# Designing a nanobody against acyl carrier protein

The target is acyl carrier protein from Escherichia: MIQNDKVFTSICSIIAEAKGISQDDITPKTRLSSLGLDSLDFVELMVLCKREFAVNISSSFLSENKDISILQLCDYINTEVKAMSRNSS

The starting nanobody, numbered sequentially like the target, is: QVQLQESGGGLVQAGGSLRLSCAASERLSGLALVGWFRQAPGREREFLAQIRGSSGSAYYAESVKDRTTISRDNAKNTVYLEMNNLNADDTGIYFCAALKFLDESLLEFELYWGQGTQVTVSS

The predicted pose of the binder on its target:
């Protein structure tokens, strides 16, 4: 179910490309902290989320939540998508 | 200030290919990301591909990745977009964009955009 989610597939795809690993090595339980993400990796995620989902992920959120799972990140983004629909002009 | 100049647009036959260039005013290694977007009339700007200025690692939009290549030439400070098997839906203004860190530790950045180059695909 989650593996067909557009947020999940997009996030896994960009991380896999950035880190040179297979998307199959990234699961919903994978912790962000385990992926060795650097500043450019995080900015790519931020830009992807803004571009694909109209969600602005703050730098403080990413720096404060490096130990969350991919599933938890996707849940956060999907929740923000719903919130952004109330705030869009 | 990062200045970007696109070139290579024009009229292309359906089934043909395009190769666009984006010349940057500074070294590509100093740019976090360089990307290509397009905008068809009456549609939102669409992401196509991006490349890391330092490493050359590329990422593609799913809708075009099977026929699209982004590349760079560090000596010329230029990023390229090649797209094959064009059709009428590929008509639009193609934009180059660059992302540069203002403060990397705070993940603060600025986006710079080129003026765009028109690509028209005739059927």
């Amino acid at each position: 179910m989650i593996q067909n989610d557009k947020v999940f597939t997009s996030i896994c795809s960009i991380i896999a490309e950035a880190k040179g690993i297979s998307q199959d090595d990234i699961t919903p339980k994978t912790r962000l902290s385990s992926l060795g993400l650097d500043s450019l990796d995080f900015v790519e995620l931020m830009v992807l989320c803004k571009r694909e989902f109209a969600v602005n992920i703050s730098s403080s959120f990413l720096s404060e939540n490096k130990d969350i799972s991919i599933l938890q990140l996707c849940d956060y983004i999907n929740t923000e998508v719903k919130a952004m629909s109330r705030n869009s002009s | 200030q990062v200045q970007l100049q696109e070139s290579g647009g024009g009229l292309v036959q359906a089934g043909g290919s395009l190769r666009l260039s984006c010349a940057a005013s500074e070294r590509l290694s100093g740019l976090a990301l360089v990307g290509w977007f397009r905008q068809a009339p009456g549609r939102e700007r669409e992401f196509l591909a991006q490349i890391r200025g330092s490493s050359g690692s590329a990422y593609y939009a799913e809708s075009v990745k099977d026929r699209t290549t982004i590349s760079r030439d560090n000596a010329k400070n230029t990023v390229y977009l090649e797209m094959n098997n064009l059709n009428a839906d590929d008509t639009g203004i193609y934009f180059c964009a660059a992302l540069k860190f203002l403060d990397e530790s705070l993940l603060e950045f600025e986006l710079y955009w080129g003026q765009g180059t028109q690509v028209t695909v005739s059927s």

Every structure and binding effect described here is a computational prediction, not a measurement.

## CDR1 and the CDR3 side chains

The A32E+L33M+S57D variant is predicted to bind far less tightly than the starting nanobody, our first baseline. Originally, binder L33 rests against target L40 and E44, while binder A32 and S57 graze target L40 and E17. The variant has no reliable pose. Its new carboxylates may be repelled by this acidic surface, though no mutation is tested alone.

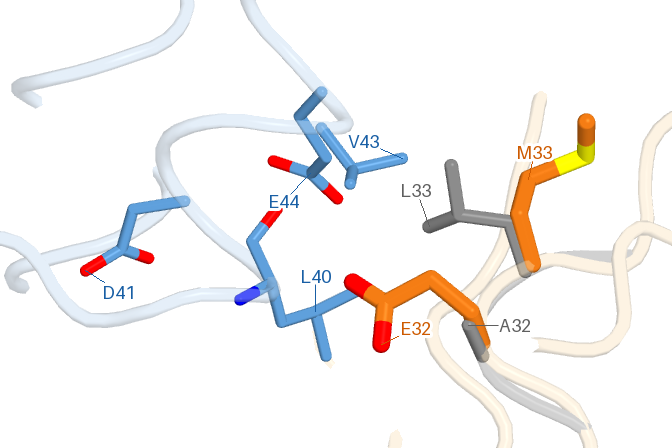
L33M and A32E overlaid on the earlier pose near target L40, D41, V43 and E44, with old side chains gray, new ones orange and target residues blue. Here and below, any dashes link polar atoms that lie close in one sampled model; the description keeps to bonds found in a majority of the models.

Introduced into the baseline, F109Y produces a predicted gain in binding. Both rings lie against target V43 and V47, so tyrosine preserves the hydrophobic contact while adding a hydroxyl. The contacts do not explain the gain. This variant becomes the baseline.

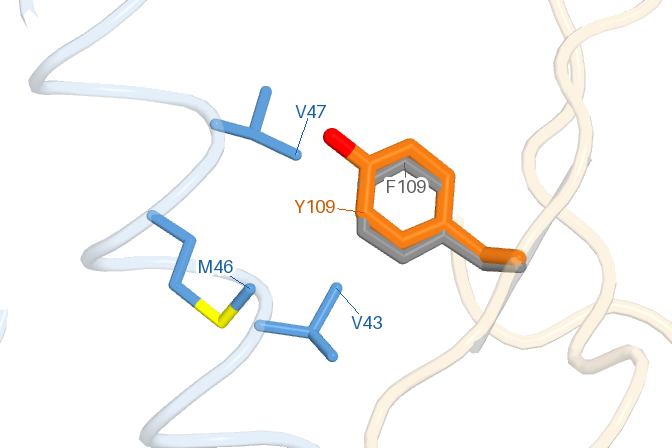
F109Y beside target V43, M46 and V47.

L33S+L107A+Y109M is likely to be strongly detrimental to binding, and its placement is uncertain. Baseline L107 nestles among target S39, F42, V43, M46 and S59. Shortening both leucines and removing the ring at binder position 109 plausibly strips away too much nonpolar surface.

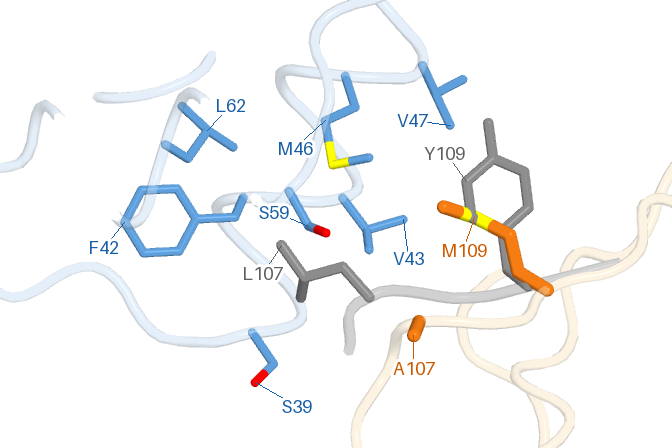
L107A and Y109M overlaid on the earlier pose near target F42, V43, M46 and V47.

If A32F+F101W is made, binding is expected to be much poorer. Baseline F101 covers target S39, L40 and V43, and A32 also lies near target L40. No dependable pose emerges, perhaps because two enlarged side chains crowd the same spot.

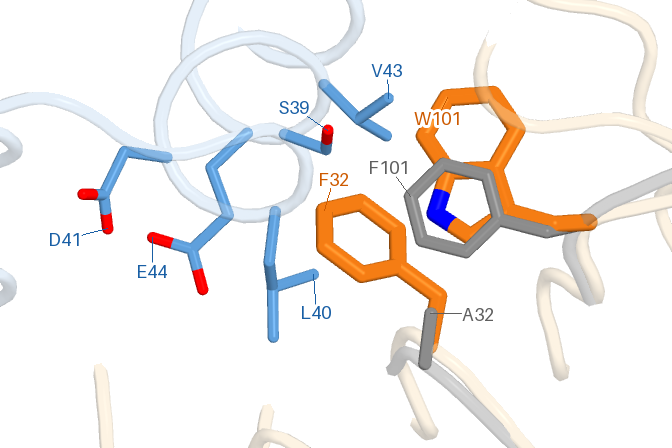
F101W and A32F overlaid on the earlier pose near target S39, L40 and V43.

The modelled complex with the F101R+Y109S variant is far weaker than the baseline's, and its geometry is unresolved. Both original rings contact target V43. A charged arginine and a small polar serine are probably poor covers for that hydrophobic side chain.

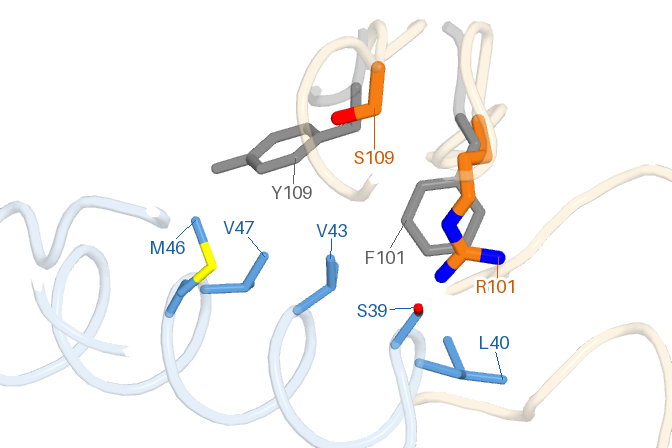
F101R and Y109S overlaid on the earlier pose near target L40, V43 and V47.

## CDR2 and the loops around it

Q50K+L99T+F101L produces a large predicted loss in binding. Binder position 50 trades a hydrogen bond to target R51 for a salt bridge with target E44. Binder T99 only grazes target V43, where leucine made firm contact, and binder L101 keeps target V43 but loses S39 and L40.

The pose also shifts. Binder A32 settles against target L40 and binder R52 pairs with target D38, but binder F47 leaves target R51, and binder Y59 leaves target I14 and L48. The new salt bridges apparently cannot repay the lost packing.

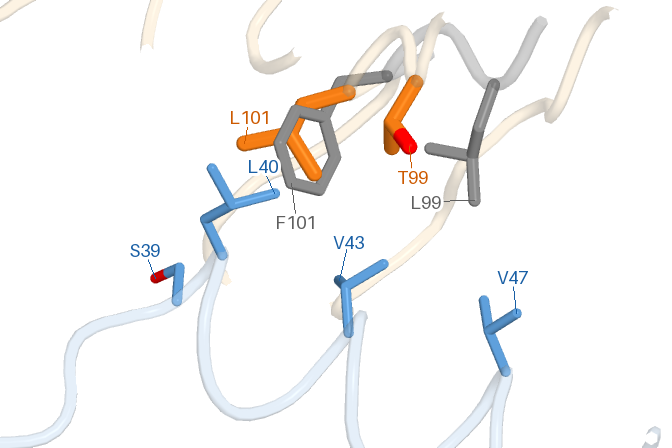
F101L and L99T beside target S39, L40, V43 and V47.

Relative to the baseline, A32M+L33K+S57R is likely to harm binding severely. Positive charges might seem suited to nearby target E44 and E17, yet the model cannot place this variant reliably. Losing the leucine against target L40, or adding bulk beside it, may outweigh any attraction.

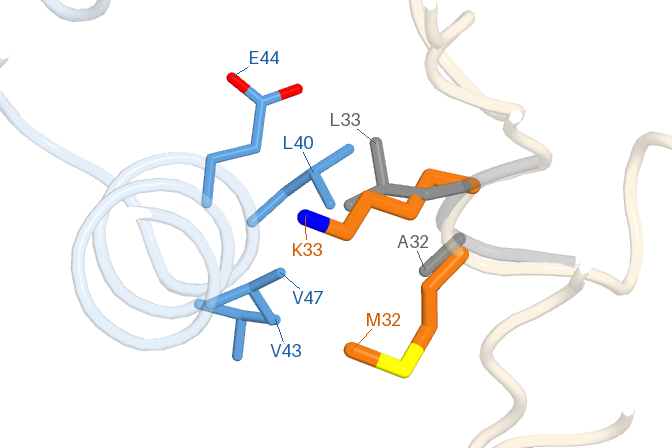
L33K and A32M overlaid on the earlier pose near target L40, V43 and E44.

With R52T+F101Y+L107K, predicted binding is much poorer, with no trustworthy pose. Baseline R52 lies against target L40 and forms salt bridges with target D41 and E44, which threonine cannot reproduce. The variant also adds polarity at binder positions 101 and 107, both facing target V43, so several causes are plausible.

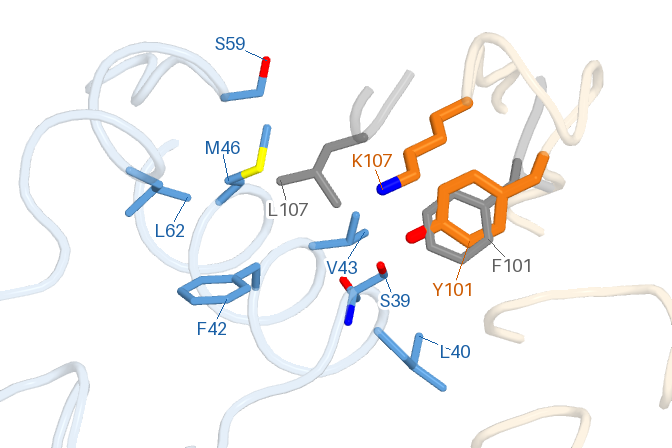
L107K and F101Y overlaid on the earlier pose near target L40, F42, V43 and M46.

The L33F+Y59K+L106I variant is expected to bind far less tightly than the baseline, and its orientation is unclear. Baseline Y59 spreads across target S13, I14, E17 and L48, a surface that lysine may cover poorly. Phenylalanine could also crowd target L40. Binder L106 hydrogen-bonds to target S59 through its backbone, which isoleucine could in principle still do.

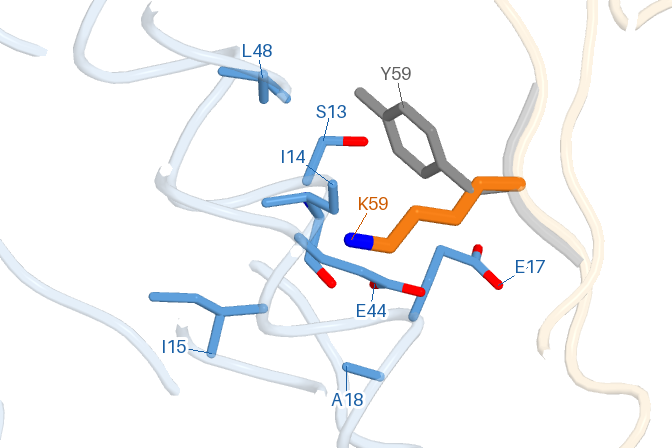
Y59K overlaid on the earlier pose near target S13, I14, E17 and L48.

Introducing Y59F+F101H+Y109R produces a steep loss in computed binding and leaves the pose undetermined. Binder position 59 keeps its ring and loses only the hydroxyl. The more drastic changes put histidine and arginine where rings covered target L40, V43 and V47, and these are the likelier culprits.

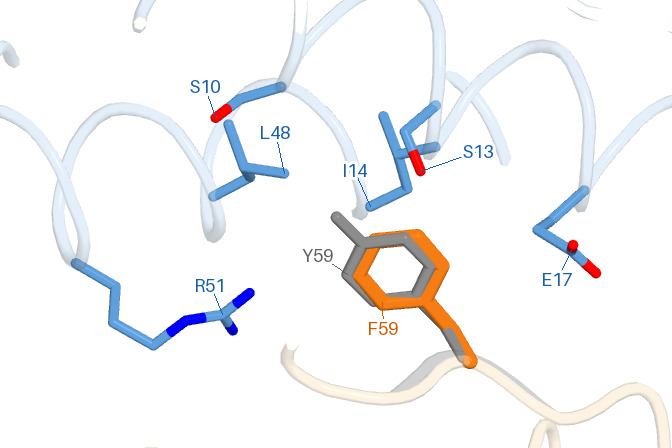
Y59F overlaid on the earlier pose near target S13, I14, E17 and L48.

## CDR3 from target S39 to S59

L107K is likely to be highly detrimental to binding, and no credible pose is found. Here the cause is isolated to one mutation. Leucine sits against target F42, V43 and M46, where a lysine would presumably have to bury its charge without a partner. This change alone could account for the result with R52T+F101Y+L107K.

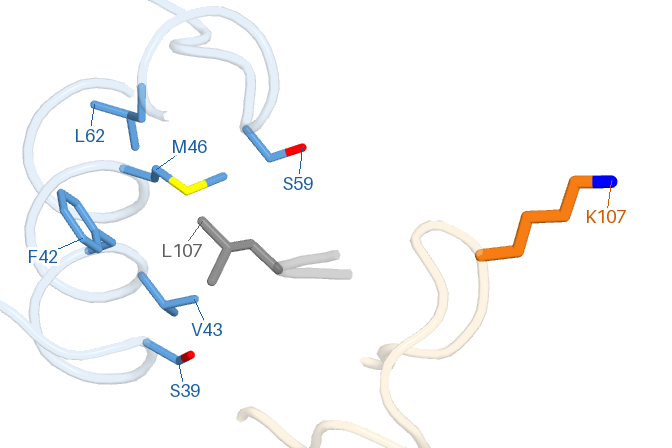
L107K overlaid on the earlier pose near target F42, V43, M46 and L62.

If F101I+E104K is made, binding is likely to be better. Binder I101 retains the ring's contacts with target L40 and V43, though not S39, so an aromatic is not essential here. Binder K104 touches target S39 as glutamate did. The charge reversal may suit the acidic target, but no new salt bridge appears and neither mutation can be credited separately. Both enter the baseline.

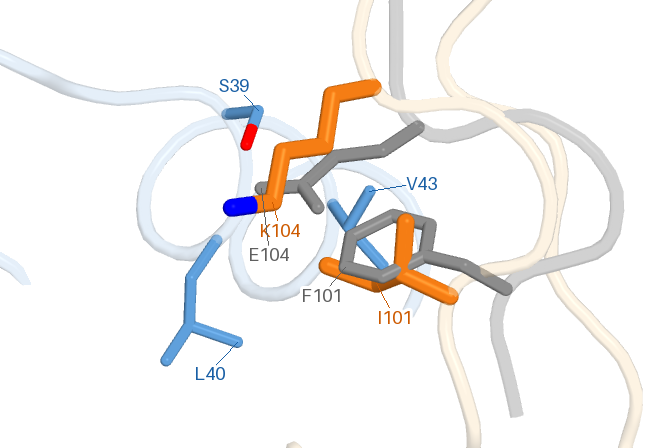
F101I and E104K beside target S39, L40 and V43.

The A32S+A58Y+Y109I variant is predicted to form a much weaker complex than this baseline, without a settled pose. Binder A32 and A58 only brush target L40 and E17, and a tyrosine at 58 may not fit. Isoleucine at binder position 109 stays hydrophobic but may span target V43 and V47 less well than a ring.

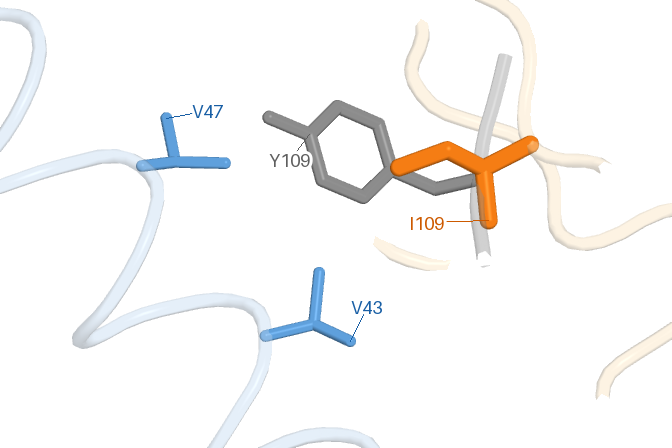
Y109I overlaid on the earlier pose near target V43 and V47.

Added to the baseline, Q50K+L107F causes a large predicted drop in binding, and the arrangement is doubtful. Baseline Q50 now hydrogen-bonds to both target E44 and R51, whereas lysine would attract the first and repel the second. Phenylalanine may also be too bulky for the leucine's niche by target F42 and M46.

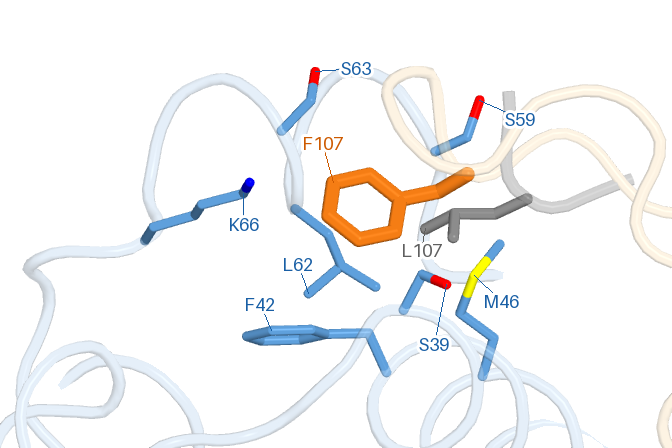
L107F beside target F42, M46, S59 and L62.

## The surface around target M46 and V47

L107M+Y109N is expected to be very damaging to binding, and the variant finds no well-defined position. Methionine keeps binder position 107 nonpolar but changes its shape against target F42 and M46. Asparagine replaces the ring over target V43 and V47 with a small amide. Either could loosen the fit.

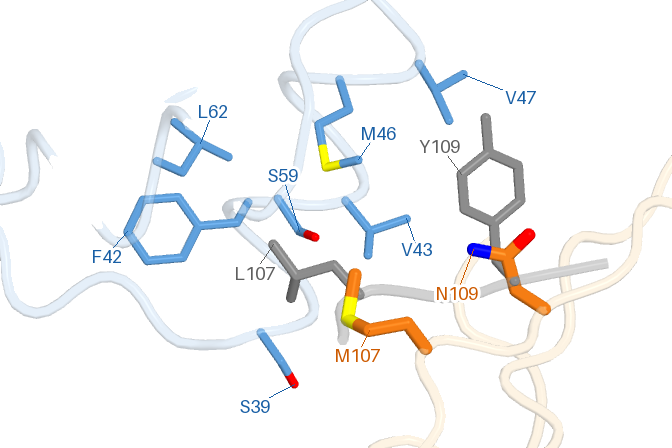
L107M and Y109N overlaid on the earlier pose near target F42, V43, M46 and V47.

With A32G+L106R+L111F, modelled binding is better. Binder G32 still skims target L40, and binder R106 keeps the backbone hydrogen bond to target S59. Binder F111 reaches target V47, whereas leucine had no steady contact, although binder F37 loses touch with target R51. The added hydrophobic contact is a plausible source of the gain, but it is not isolated. All three mutations are carried forward.

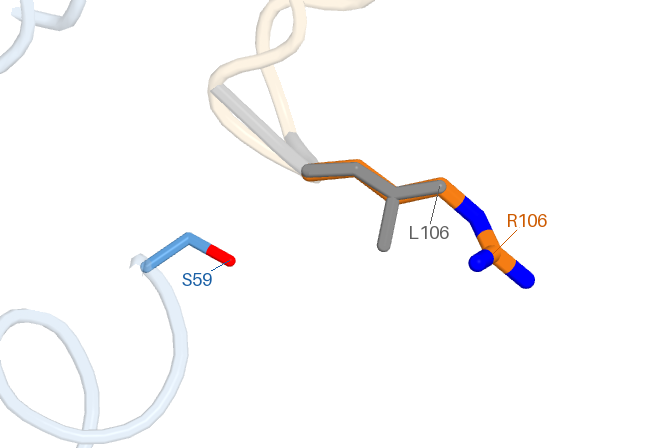
L106R beside target S59.

The Y59F+L107V+Y109R variant is predicted to bind far less tightly than the updated baseline, and its pose is unreliable. Baseline Y59 now hydrogen-bonds to target E52, and baseline L107 also reaches target L62. Phenylalanine lacks the hydroxyl, valine has less reach, and arginine puts charge by target V43 and V47, so each may contribute.

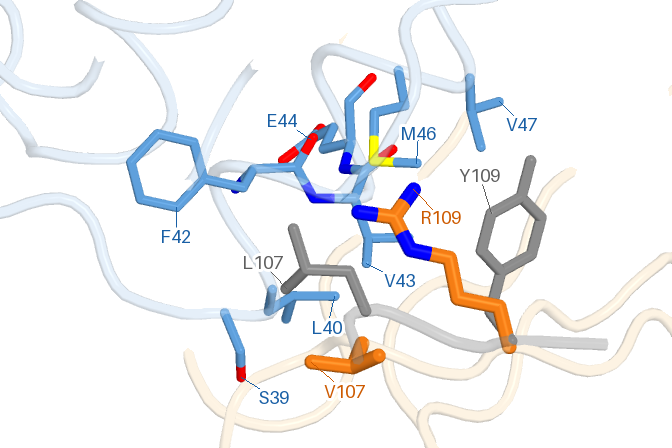
L107V and Y109R overlaid on the earlier pose near target F42, V43, M46 and V47.

## What this target wants from a binder

The best design carries A32G+F101I+E104K+L106R+F109Y+L111F. Its interface is modelled with confidence, and its predicted binding is far better than the starting nanobody's.

Its sequence is: QVQLQESGGGLVQAGGSLRLSCAASERLSGLGLVGWFRQAPGREREFLAQIRGSSGSAYYAESVKDRTTISRDNAKNTVYLEMNNLNADDTGIYFCAALKILDKSRLEYEFYWGQGTQVTVSS

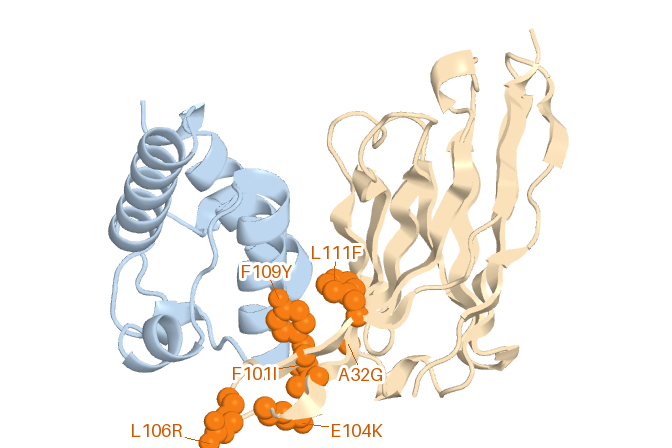
The final complex, with the target pale blue, the binder pale orange and side chains that differ from the start as orange spheres.

The predictions favor hydrophobic cover along the target's helical face from L40 to V47. Binder L33 and I101 cover target L40, binder L99, I101 and Y109 meet target V43, and binder Y109 and F111 share target V47. Binder L107 fits against target F42, M46 and L62. Every variant replacing that leucine or the ring at 109 fares much worse, though only L107K shows this in isolation.

Around this core, the models favor keeping specific polar partners. Binder R52 pairs with target D41 and E44, and binder Q50 links target E44 and R51. Binder Y59 combines packing against target I14 and L48 with a hydrogen bond to target E52. The backbones of binder A58 and R106 bond to target E17 and S59.

Positive charge appears acceptable at binder positions 104 and 106, and small residues at 32. The predictions argue against charge at 107 and, less directly, against charged or small polar residues at 33, 101 and 109. Although the target is acidic, they favor preserving close nonpolar packing over trading it for positive charge.